# Fitting a nanobody to the helix and strand surface of NrdI

This site on NrdI from Bartonella henselae poses a mixed chemical problem: nonpolar side chains lie beside exposed backbone groups, with lysines and arginines nearby. A binder has to cover that surface while compensating for the water it strips from polar atoms. All structures and outcomes below are computational predictions, untested by experiment.

Target sequence: MGLIVYYSSATGNTEYFVSQLDQRLFKIDKKKPSMLVDEPYVLVVPTYADGEGKMAVPKAVIRFLNEDENRKLIRGVIGGGNRNFGRYYSLASKIIAEKCFVPCLYRFELRGTEEDIICVKKGLERFWKQLV

Starting nanobody: EVQLVESGGGVVQPGRSLRLSCAASGFTISIYSMHWVRQAPGKGLEWIGNIWMGGDTYYNPSLKSLVTISRDDSTNTLYLQMNSLRAEDTAIYYCARAGPGGGYLAITDGIGVSWGKGTLVTVSS

Folding the sequences together gives this model.
């Protein structure tokens, strides 16, 4: 079991997805100052589907990752998206993976399917072990 | 029927480059996440990278500077370009199809993944 850090927009799609993973959760809240984590984590982040591709990474996530202590501990990113936006699907996860030098581990649509949940749960079990 | 057929393997001298192909049939390559994975003699599987349905690519960080994944949608073919080959790159190279969202995690658990039969690359002087 490991730590999932996540941001969820008003739709709640990302929160619904991560709540089914049986992992420890840390929510980035845009109304609160960024807090520090003290262990390795995987970031789950939505793309702004309504933003036409600009400012794809939520500002609260940018602020969280600008803290050096948080930046050091990211180990991977999982992206949420909406395929109605074509190639902007999960753009936030792409940007973060490139900037933080971590793998993009998975991409899900909306709140995710049962198959997405099964795959990510099993994949994370192996992923956490590889960090040891 | 879904089929993935790798080609382009063989014996190559250290320092040279090699391009592998994966001919896909029974599905449209551009709407899936396509992967390259290799297995050196006596070792486990090593993920090389993937190309997503939108065309963006991700690589194993240890291999990032040495490999490039691309695809040709008109021929339904996936490619792996390898540069500056070393003896430790000797392996069987597999292409794999995962679901559209399937990144590295899909390869590690194998759920919904279709595999090719592989092509052997031997780096030897």
């Amino acid at each position: 079991m490991g730590l999932i850090v996540y941001y969820s927009s008003a739709t709640g799609n990302t929160e619904y997805f991560v709540s089914q993973l049986d992992q420890r959760l840390f929510k980035i809240d845009k109304k609160k100052p960024s807090m520090l984590v003290d262990e390795p984590y995987v970031l789950v982040v939505p793309t702004y589907a309504d933003g036409e591709g600009k400012m794809a990474v939520p500002k609260a996530v940018i602020r969280f990752l600008n803290e050096d202590e948080n930046r050091k501990l990211i180990r991977g990113v999982i992206g949420g998206g909406n395929r109605n936006f074509g190639r902007y699907y999960s753009l936030a996860s792409k940007i973060i993976a490139e900037k933080c030098f971590v793998p993009c581990l998975y991409r899900f649509e909306l709140r995710g399917t049962e198959e997405d949940i099964i795959c990510v749960k099993k994949g994370l079990e192996r992923f956490w072990k590889q960090l040891v | 029927e879904v089929q993935l057929v790798e080609s382009g393997g063989g014996v190559v001298q250290p320092g040279r480059s090699l391009r592998l192909s994966c001919a896909a049939s029974g599905f449209t390559i551009s709407i899936y996440s396509m992967h390259w994975v290799r297995q050196a003699p006596g070792k486990g599987l090593e993920w090389i990278g993937n190309i997503w349905m939108g065309g963006d690519t991700y690589y194993n960080p240890s291999l990032k500077s040495l490999v490039t994944i691309s695809r040709d949608d008109s021929t339904n073919t996936l490619y792996l370009q390898m540069n500056s080959l070393r003896a430790e790159d000797t392996a069987i190279y597999y292409c794999a199809r995962a679901g559209p969202g399937g990144g590295y995690l899909a390869i590690t658990d194998g759920i919904g993944v279709s595999w090719g039969k592989g092509t052997l690359v031997t780096v030897s002087s």

Numbering runs sequentially along each chain and follows no antibody scheme. Each variant was made from the best design so far and compared with it.

## The edge of CDR2

M53V replaced a binder methionine that only grazed target Arg83. The replacement is expected to leave affinity about the same. Val53 had no consistent target contact, suggesting that this position contributed little, and Met53 stayed.

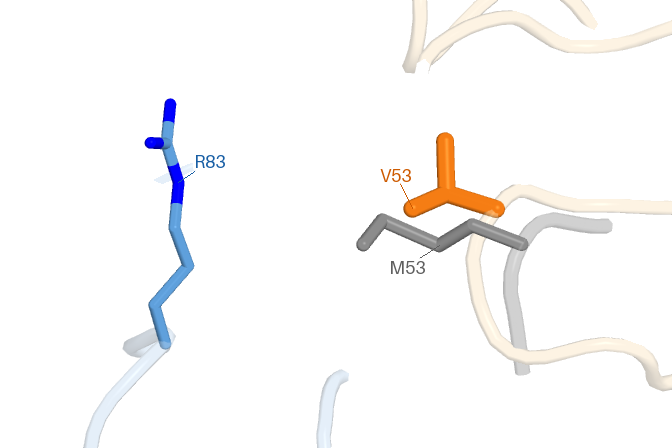
M53V is shown near target Arg83, with the old side chain gray, the new one orange and the target blue. Here and below, any dashes link polar atoms that lie close in one sampled model; the description keeps to bonds found in a majority of the models.

## CDR3 between the target's backbone and helix

In CDR3, T108L replaced a threonine that rested against Arg126 in the target's C-terminal helix. This is expected to enhance affinity greatly, and the variant became the best design so far. Leu108 contacted target Gly123, Arg126 and Phe127, while its backbone hydrogen-bonded to Arg126. Glycine leaves a hollow on a helix surface, and the longer, nonpolar leucine probably covered that area better than threonine.

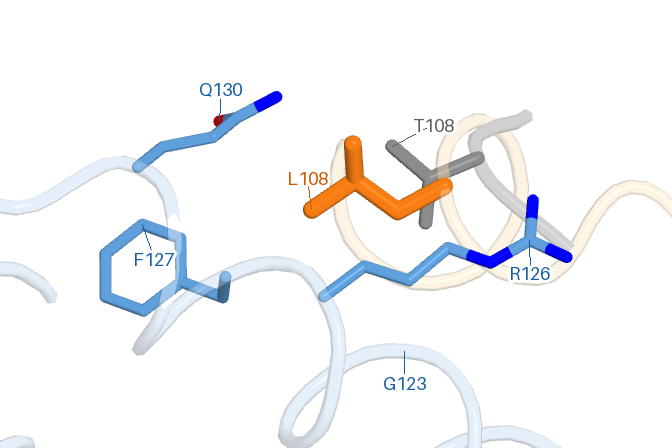
T108L is shown with target Gly123, Arg126, Phe127 and Gln130.

G103Y put an aromatic side chain on a CDR3 glycine that shared a backbone hydrogen bond with target Leu105. It is expected to hurt severely, so Gly103 was retained. The variant could not be placed reliably on the target, leaving no contacts to interpret. The loop may need glycine's small size or its unusual backbone angles here.

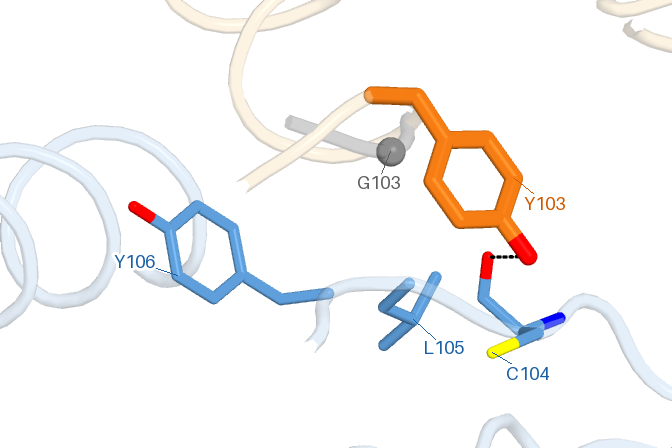
G103Y is shown with target Cys104, Leu105 and Tyr106.

G101V altered a nearby binder glycine, whose backbone paired with that of target Arg107. This replacement is expected to reduce affinity sharply and was dropped. Val101 touched target Tyr106, but the backbone bond disappeared. Binder Tyr104 also lost target Phe127, and binder Leu105 lost target Ile78, suggesting that the branched side chain displaced the loop.

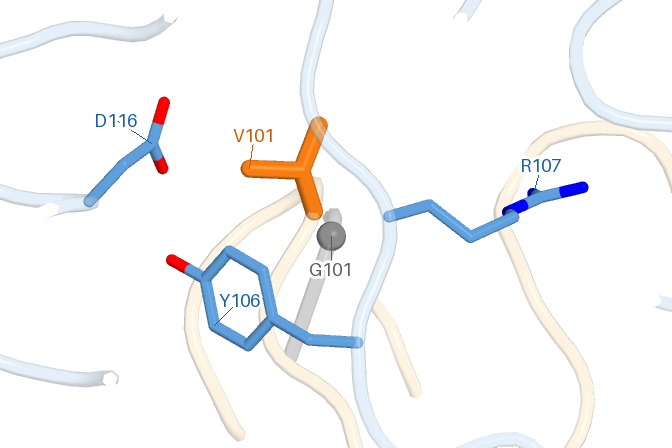
G101V is shown with target Tyr106, Arg107 and Asp116.

D109A removed the carboxylate from a CDR3 residue lying against target Cys119 and Lys122. The change is expected to help greatly, and it was carried forward with Leu108. Ala109 kept both contacts, while binder Ile111 gained target Ile118 and Cys119. Aspartate had formed no salt bridge with the lysine, so alanine plausibly avoided a poorly compensated charge and let the loop settle against the helix.

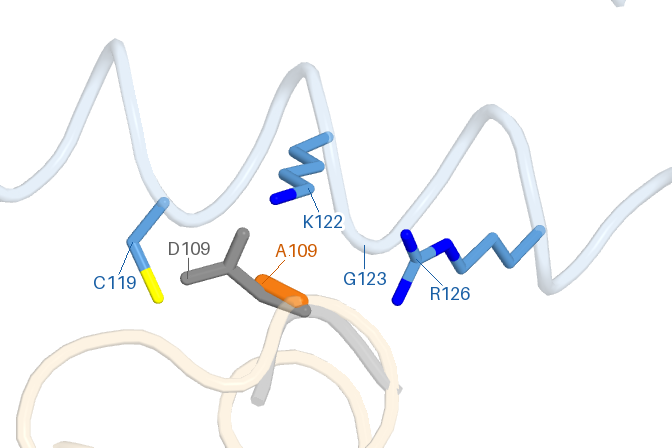
D109A is shown with target Cys119, Lys122, Gly123 and Arg126.

L105F enlarged the binder leucine nestled among target Ile78, Leu105, Tyr106, Val120, Gly123, Leu124 and Phe127. Phenylalanine is expected to reduce affinity, so leucine stayed. The new residue kept the backbone bond to target Leu105 and all those neighbors except Tyr106, but binder Ile111 lost target Cys119 and Lys122. The rigid ring probably fitted the pocket less well and nudged the loop away from the helix.

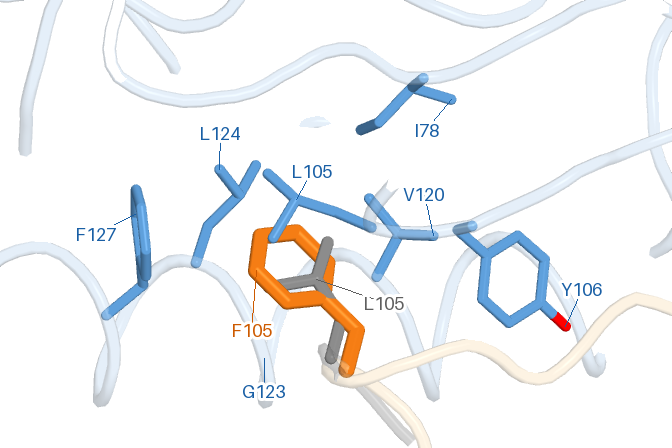
Binder L105F is shown with target Ile78, Leu105, Tyr106, Val120, Gly123, Leu124 and Phe127.

## CDR2 beside target Cys104 and Lys94

Y58N shortened a CDR2 tyrosine that touched target Lys94, Ala97 and Cys104 and hydrogen-bonded to Arg107. Asparagine is expected to enhance affinity, and it joined Leu108 and Ala109 in the best design so far. Asn58 lay against target Cys104 and hydrogen-bonded to its backbone, while Pro61 in the binder framework gained target Val102. A shorter polar side chain may have allowed a closer approach to this target loop.

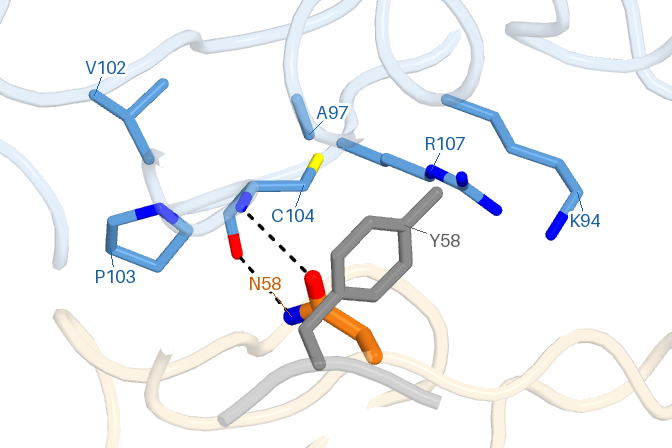
Y58N is shown with target Lys94, Ala97, Val102, Pro103, Cys104 and Arg107.

N58D then exchanged the amide bonded to target Cys104 for a carboxylate. Little change in affinity is expected, and Asn58 remained. Asp58 still hydrogen-bonded to the Cys104 backbone and also touched target Pro103, although binder Pro61 lost target Val102. Size and hydrogen bonding seemed to matter more here than charge.

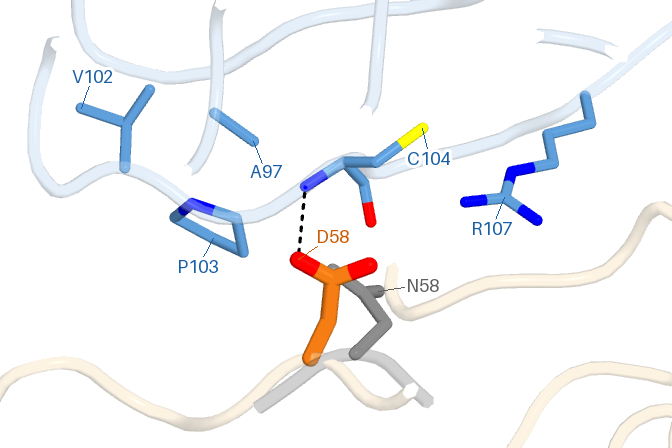
N58D is shown with target Ala97, Val102, Pro103, Cys104 and Arg107.

D56Y replaced the CDR2 aspartate that formed salt bridges with target Lys94 and Arg107. It is expected neither to help nor to hurt appreciably, so Asp56 was kept. Tyr56 leaned on Lys94, with both bridges gone. Exposed salt bridges often yield little net energy because water competes for the charges, which could explain the even trade.

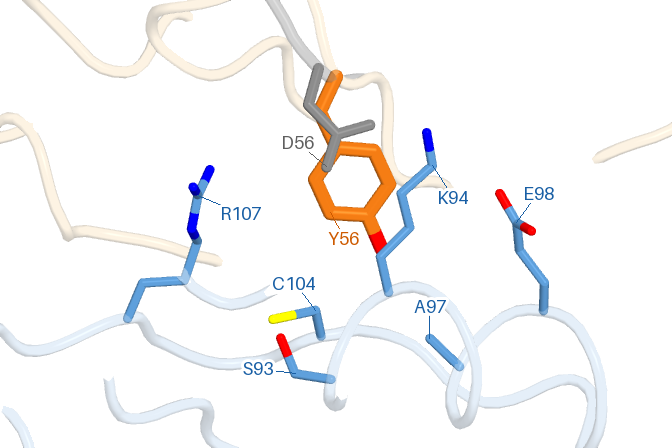
D56Y is shown with target residues including Lys94, Ala97, Glu98 and Arg107.

## CDR3 around target Cys119 and Lys122

A109G removed the binder methyl group that touched target Cys119 and Lys122. Affinity is expected to stay similar, and alanine was retained. Gly109 only brushed target Lys122 and Gly123, and binder Leu105 lost some pocket contacts. This suggested that alanine's earlier benefit came mainly from removing aspartate, with little owed to the methyl itself.

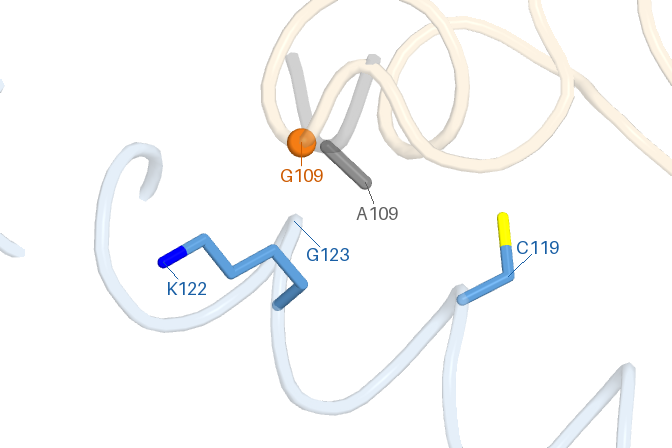
A109G is shown with target Cys119, Lys122 and Gly123.

G102F added a ring to the middle glycine of the CDR3 glycine run, which had scarcely reached target Tyr106. The expected effect is roughly neutral, and Gly102 stayed. Phe102 contacted target Tyr106, Glu115 and Cys119, but binder Gly103 lost its backbone bond and Ile111 lost target Lys122. Gains and losses may have cancelled, though this position evidently had room for a side chain.

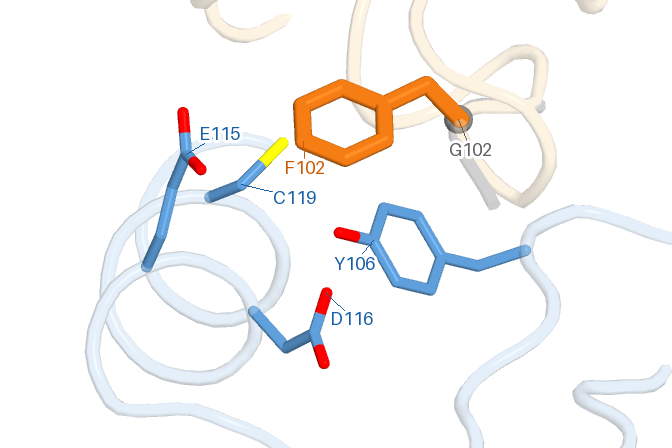
G102F is shown with target Tyr106, Glu115, Asp116 and Cys119.

I111D placed a charge where a CDR3 isoleucine touched target Ile118 and Lys122. This is expected to make little difference to affinity, so Ile111 remained. Asp111 formed a salt bridge with Lys122 and no longer reached Ile118, apparently exchanging a modest nonpolar contact for a comparable ionic one.

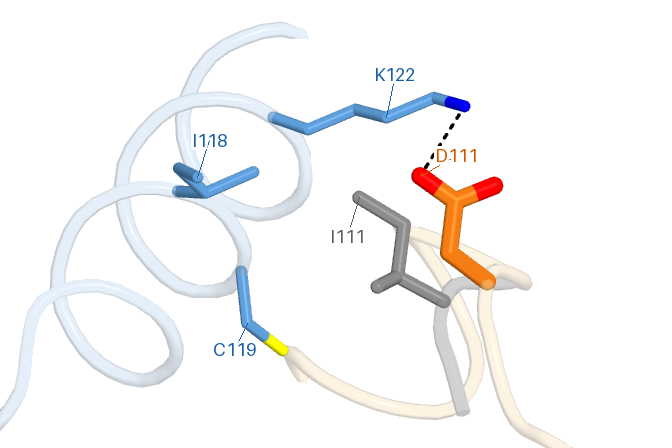
I111D is shown with target Ile118, Cys119 and Lys122.

## Positions across the three CDRs

In CDR2, W52Q replaced a tryptophan that lay across target Cys104, Tyr106 and Arg107. Glutamine is expected to give about the same affinity and was not adopted. Gln52 touched and hydrogen-bonded to Arg107, while binder Asn58 lost its bond to Cys104. New interactions elsewhere, including a salt bridge from binder Lys64 to target Glu98, may have compensated.

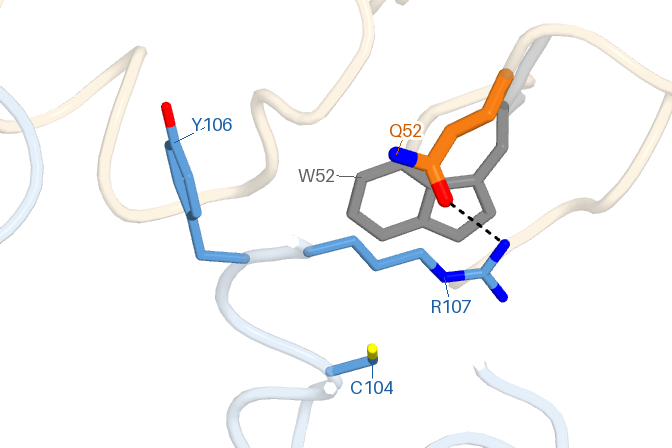
W52Q is shown with target Cys104, Tyr106 and Arg107.

A109H put an imidazole ring where the CDR3 alanine met target Cys119 and Lys122. Histidine is expected to hurt, so Ala109 stayed. His109 kept those contacts and added target Gly123, but binder Leu105 lost target Ile78 and Tyr106, and binder Ile111 lost target Ile118. Glycine had caused the same Leu105 losses without a penalty, so they alone did not explain the result. Taken together, the residues tried here suggested limited room against the helix.

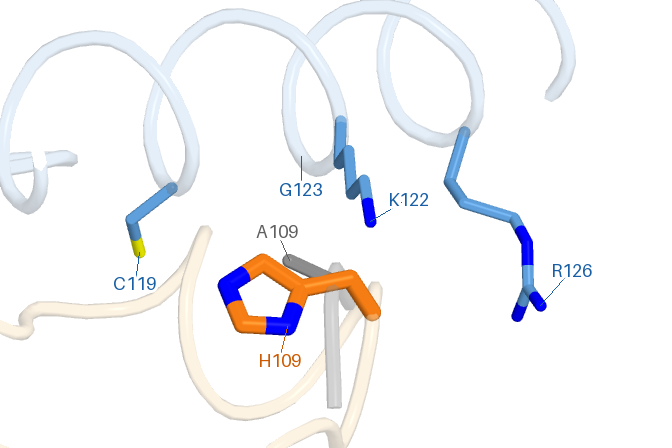
A109H is shown with target Cys119, Lys122, Gly123 and Arg126.

I31D changed a CDR1 isoleucine that had no persistent contact with the target. No appreciable effect on affinity is expected, and Ile31 was kept. Asp31 also made no lasting contact, probably because it lay outside the interface.

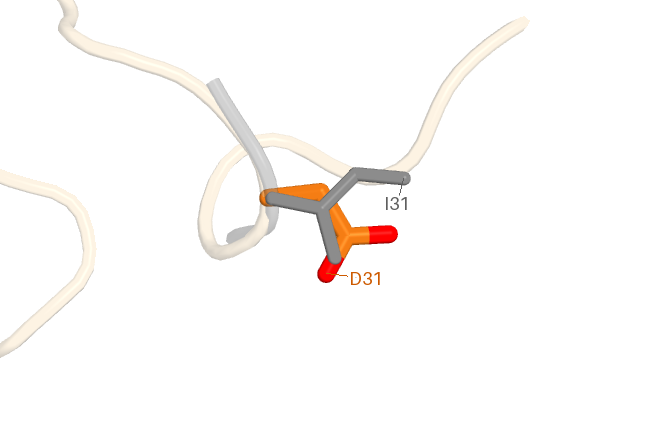
I31D is shown with no target residue close enough to draw.

## CDR3 beside target Arg126 and Phe127

L108I moved the branch point of the binder leucine that rested on target Arg126 and Phe127. The isomer is expected to bind about equally well, so leucine remained. Ile108 touched target Gly123, Arg126 and Phe127 and kept its backbone bond to Arg126. Either aliphatic shape seemed able to cover this patch.

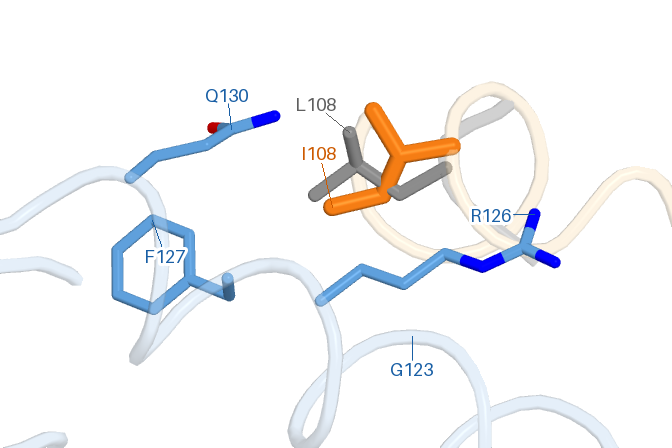
L108I is shown with target Gly123, Arg126, Phe127 and Gln130.

L108Y substituted an aromatic ring for that leucine against target Arg126 and Phe127. This is expected to reduce affinity and was not carried forward. Tyr108 kept both neighbors and hydrogen-bonded to target Gln130, but its backbone bond to Arg126 vanished, and binder Leu105 lost target Ile78. The longer ring probably shifted the loop at a cost that the new bond could not repay.

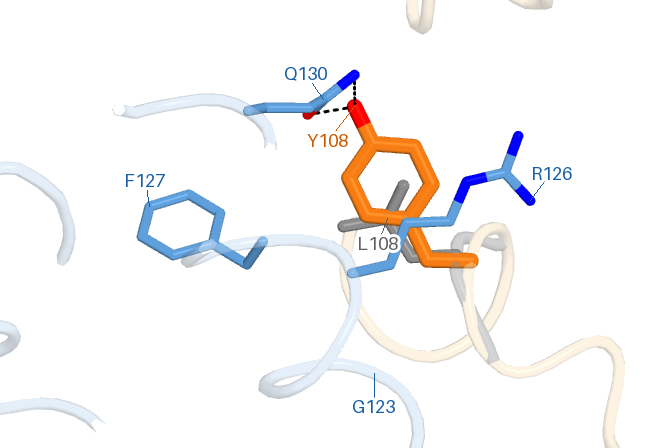
L108Y is shown with target Gly123, Arg126, Phe127 and Gln130.

## The whole interface

The best design overall was Y58N+T108L+D109A. Together these replacements are expected to enhance affinity greatly over the start, and the interface was predicted with confidence.

Final nanobody: EVQLVESGGGVVQPGRSLRLSCAASGFTISIYSMHWVRQAPGKGLEWIGNIWMGGDTNYNPSLKSLVTISRDDSTNTLYLQMNSLRAEDTAIYYCARAGPGGGYLAILAGIGVSWGKGTLVTVSS

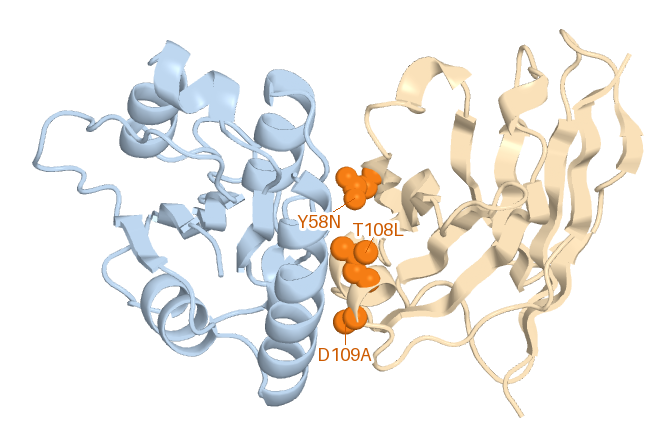
The final complex is shown with the target pale blue, the binder pale orange and the side chains that differ from the start as orange spheres.

The predictions favored a CDR3 that paired its backbone with target Leu105 and Arg107 while covering the adjacent helix. On the binder, that meant glycines at 101 and 103, leucine at 105 in the nonpolar pocket, leucine or isoleucine at 108, and alanine or glycine at 109. Binder Tyr104 also contacted this surface but was never varied. In CDR2, a short polar residue at 58, asparagine or aspartate, suited the backbone of target Cys104.

Binder positions 31, 52, 53, 56, 102 and 111 each tolerated the one replacement tried. The predictions argued against bulky side chains at 101 or 103, phenylalanine at 105, tyrosine at 58 or 108, threonine at 108, and aspartate or histidine at 109. Overall, they favored side chains just large enough to cover the target without disturbing the loop's close fit.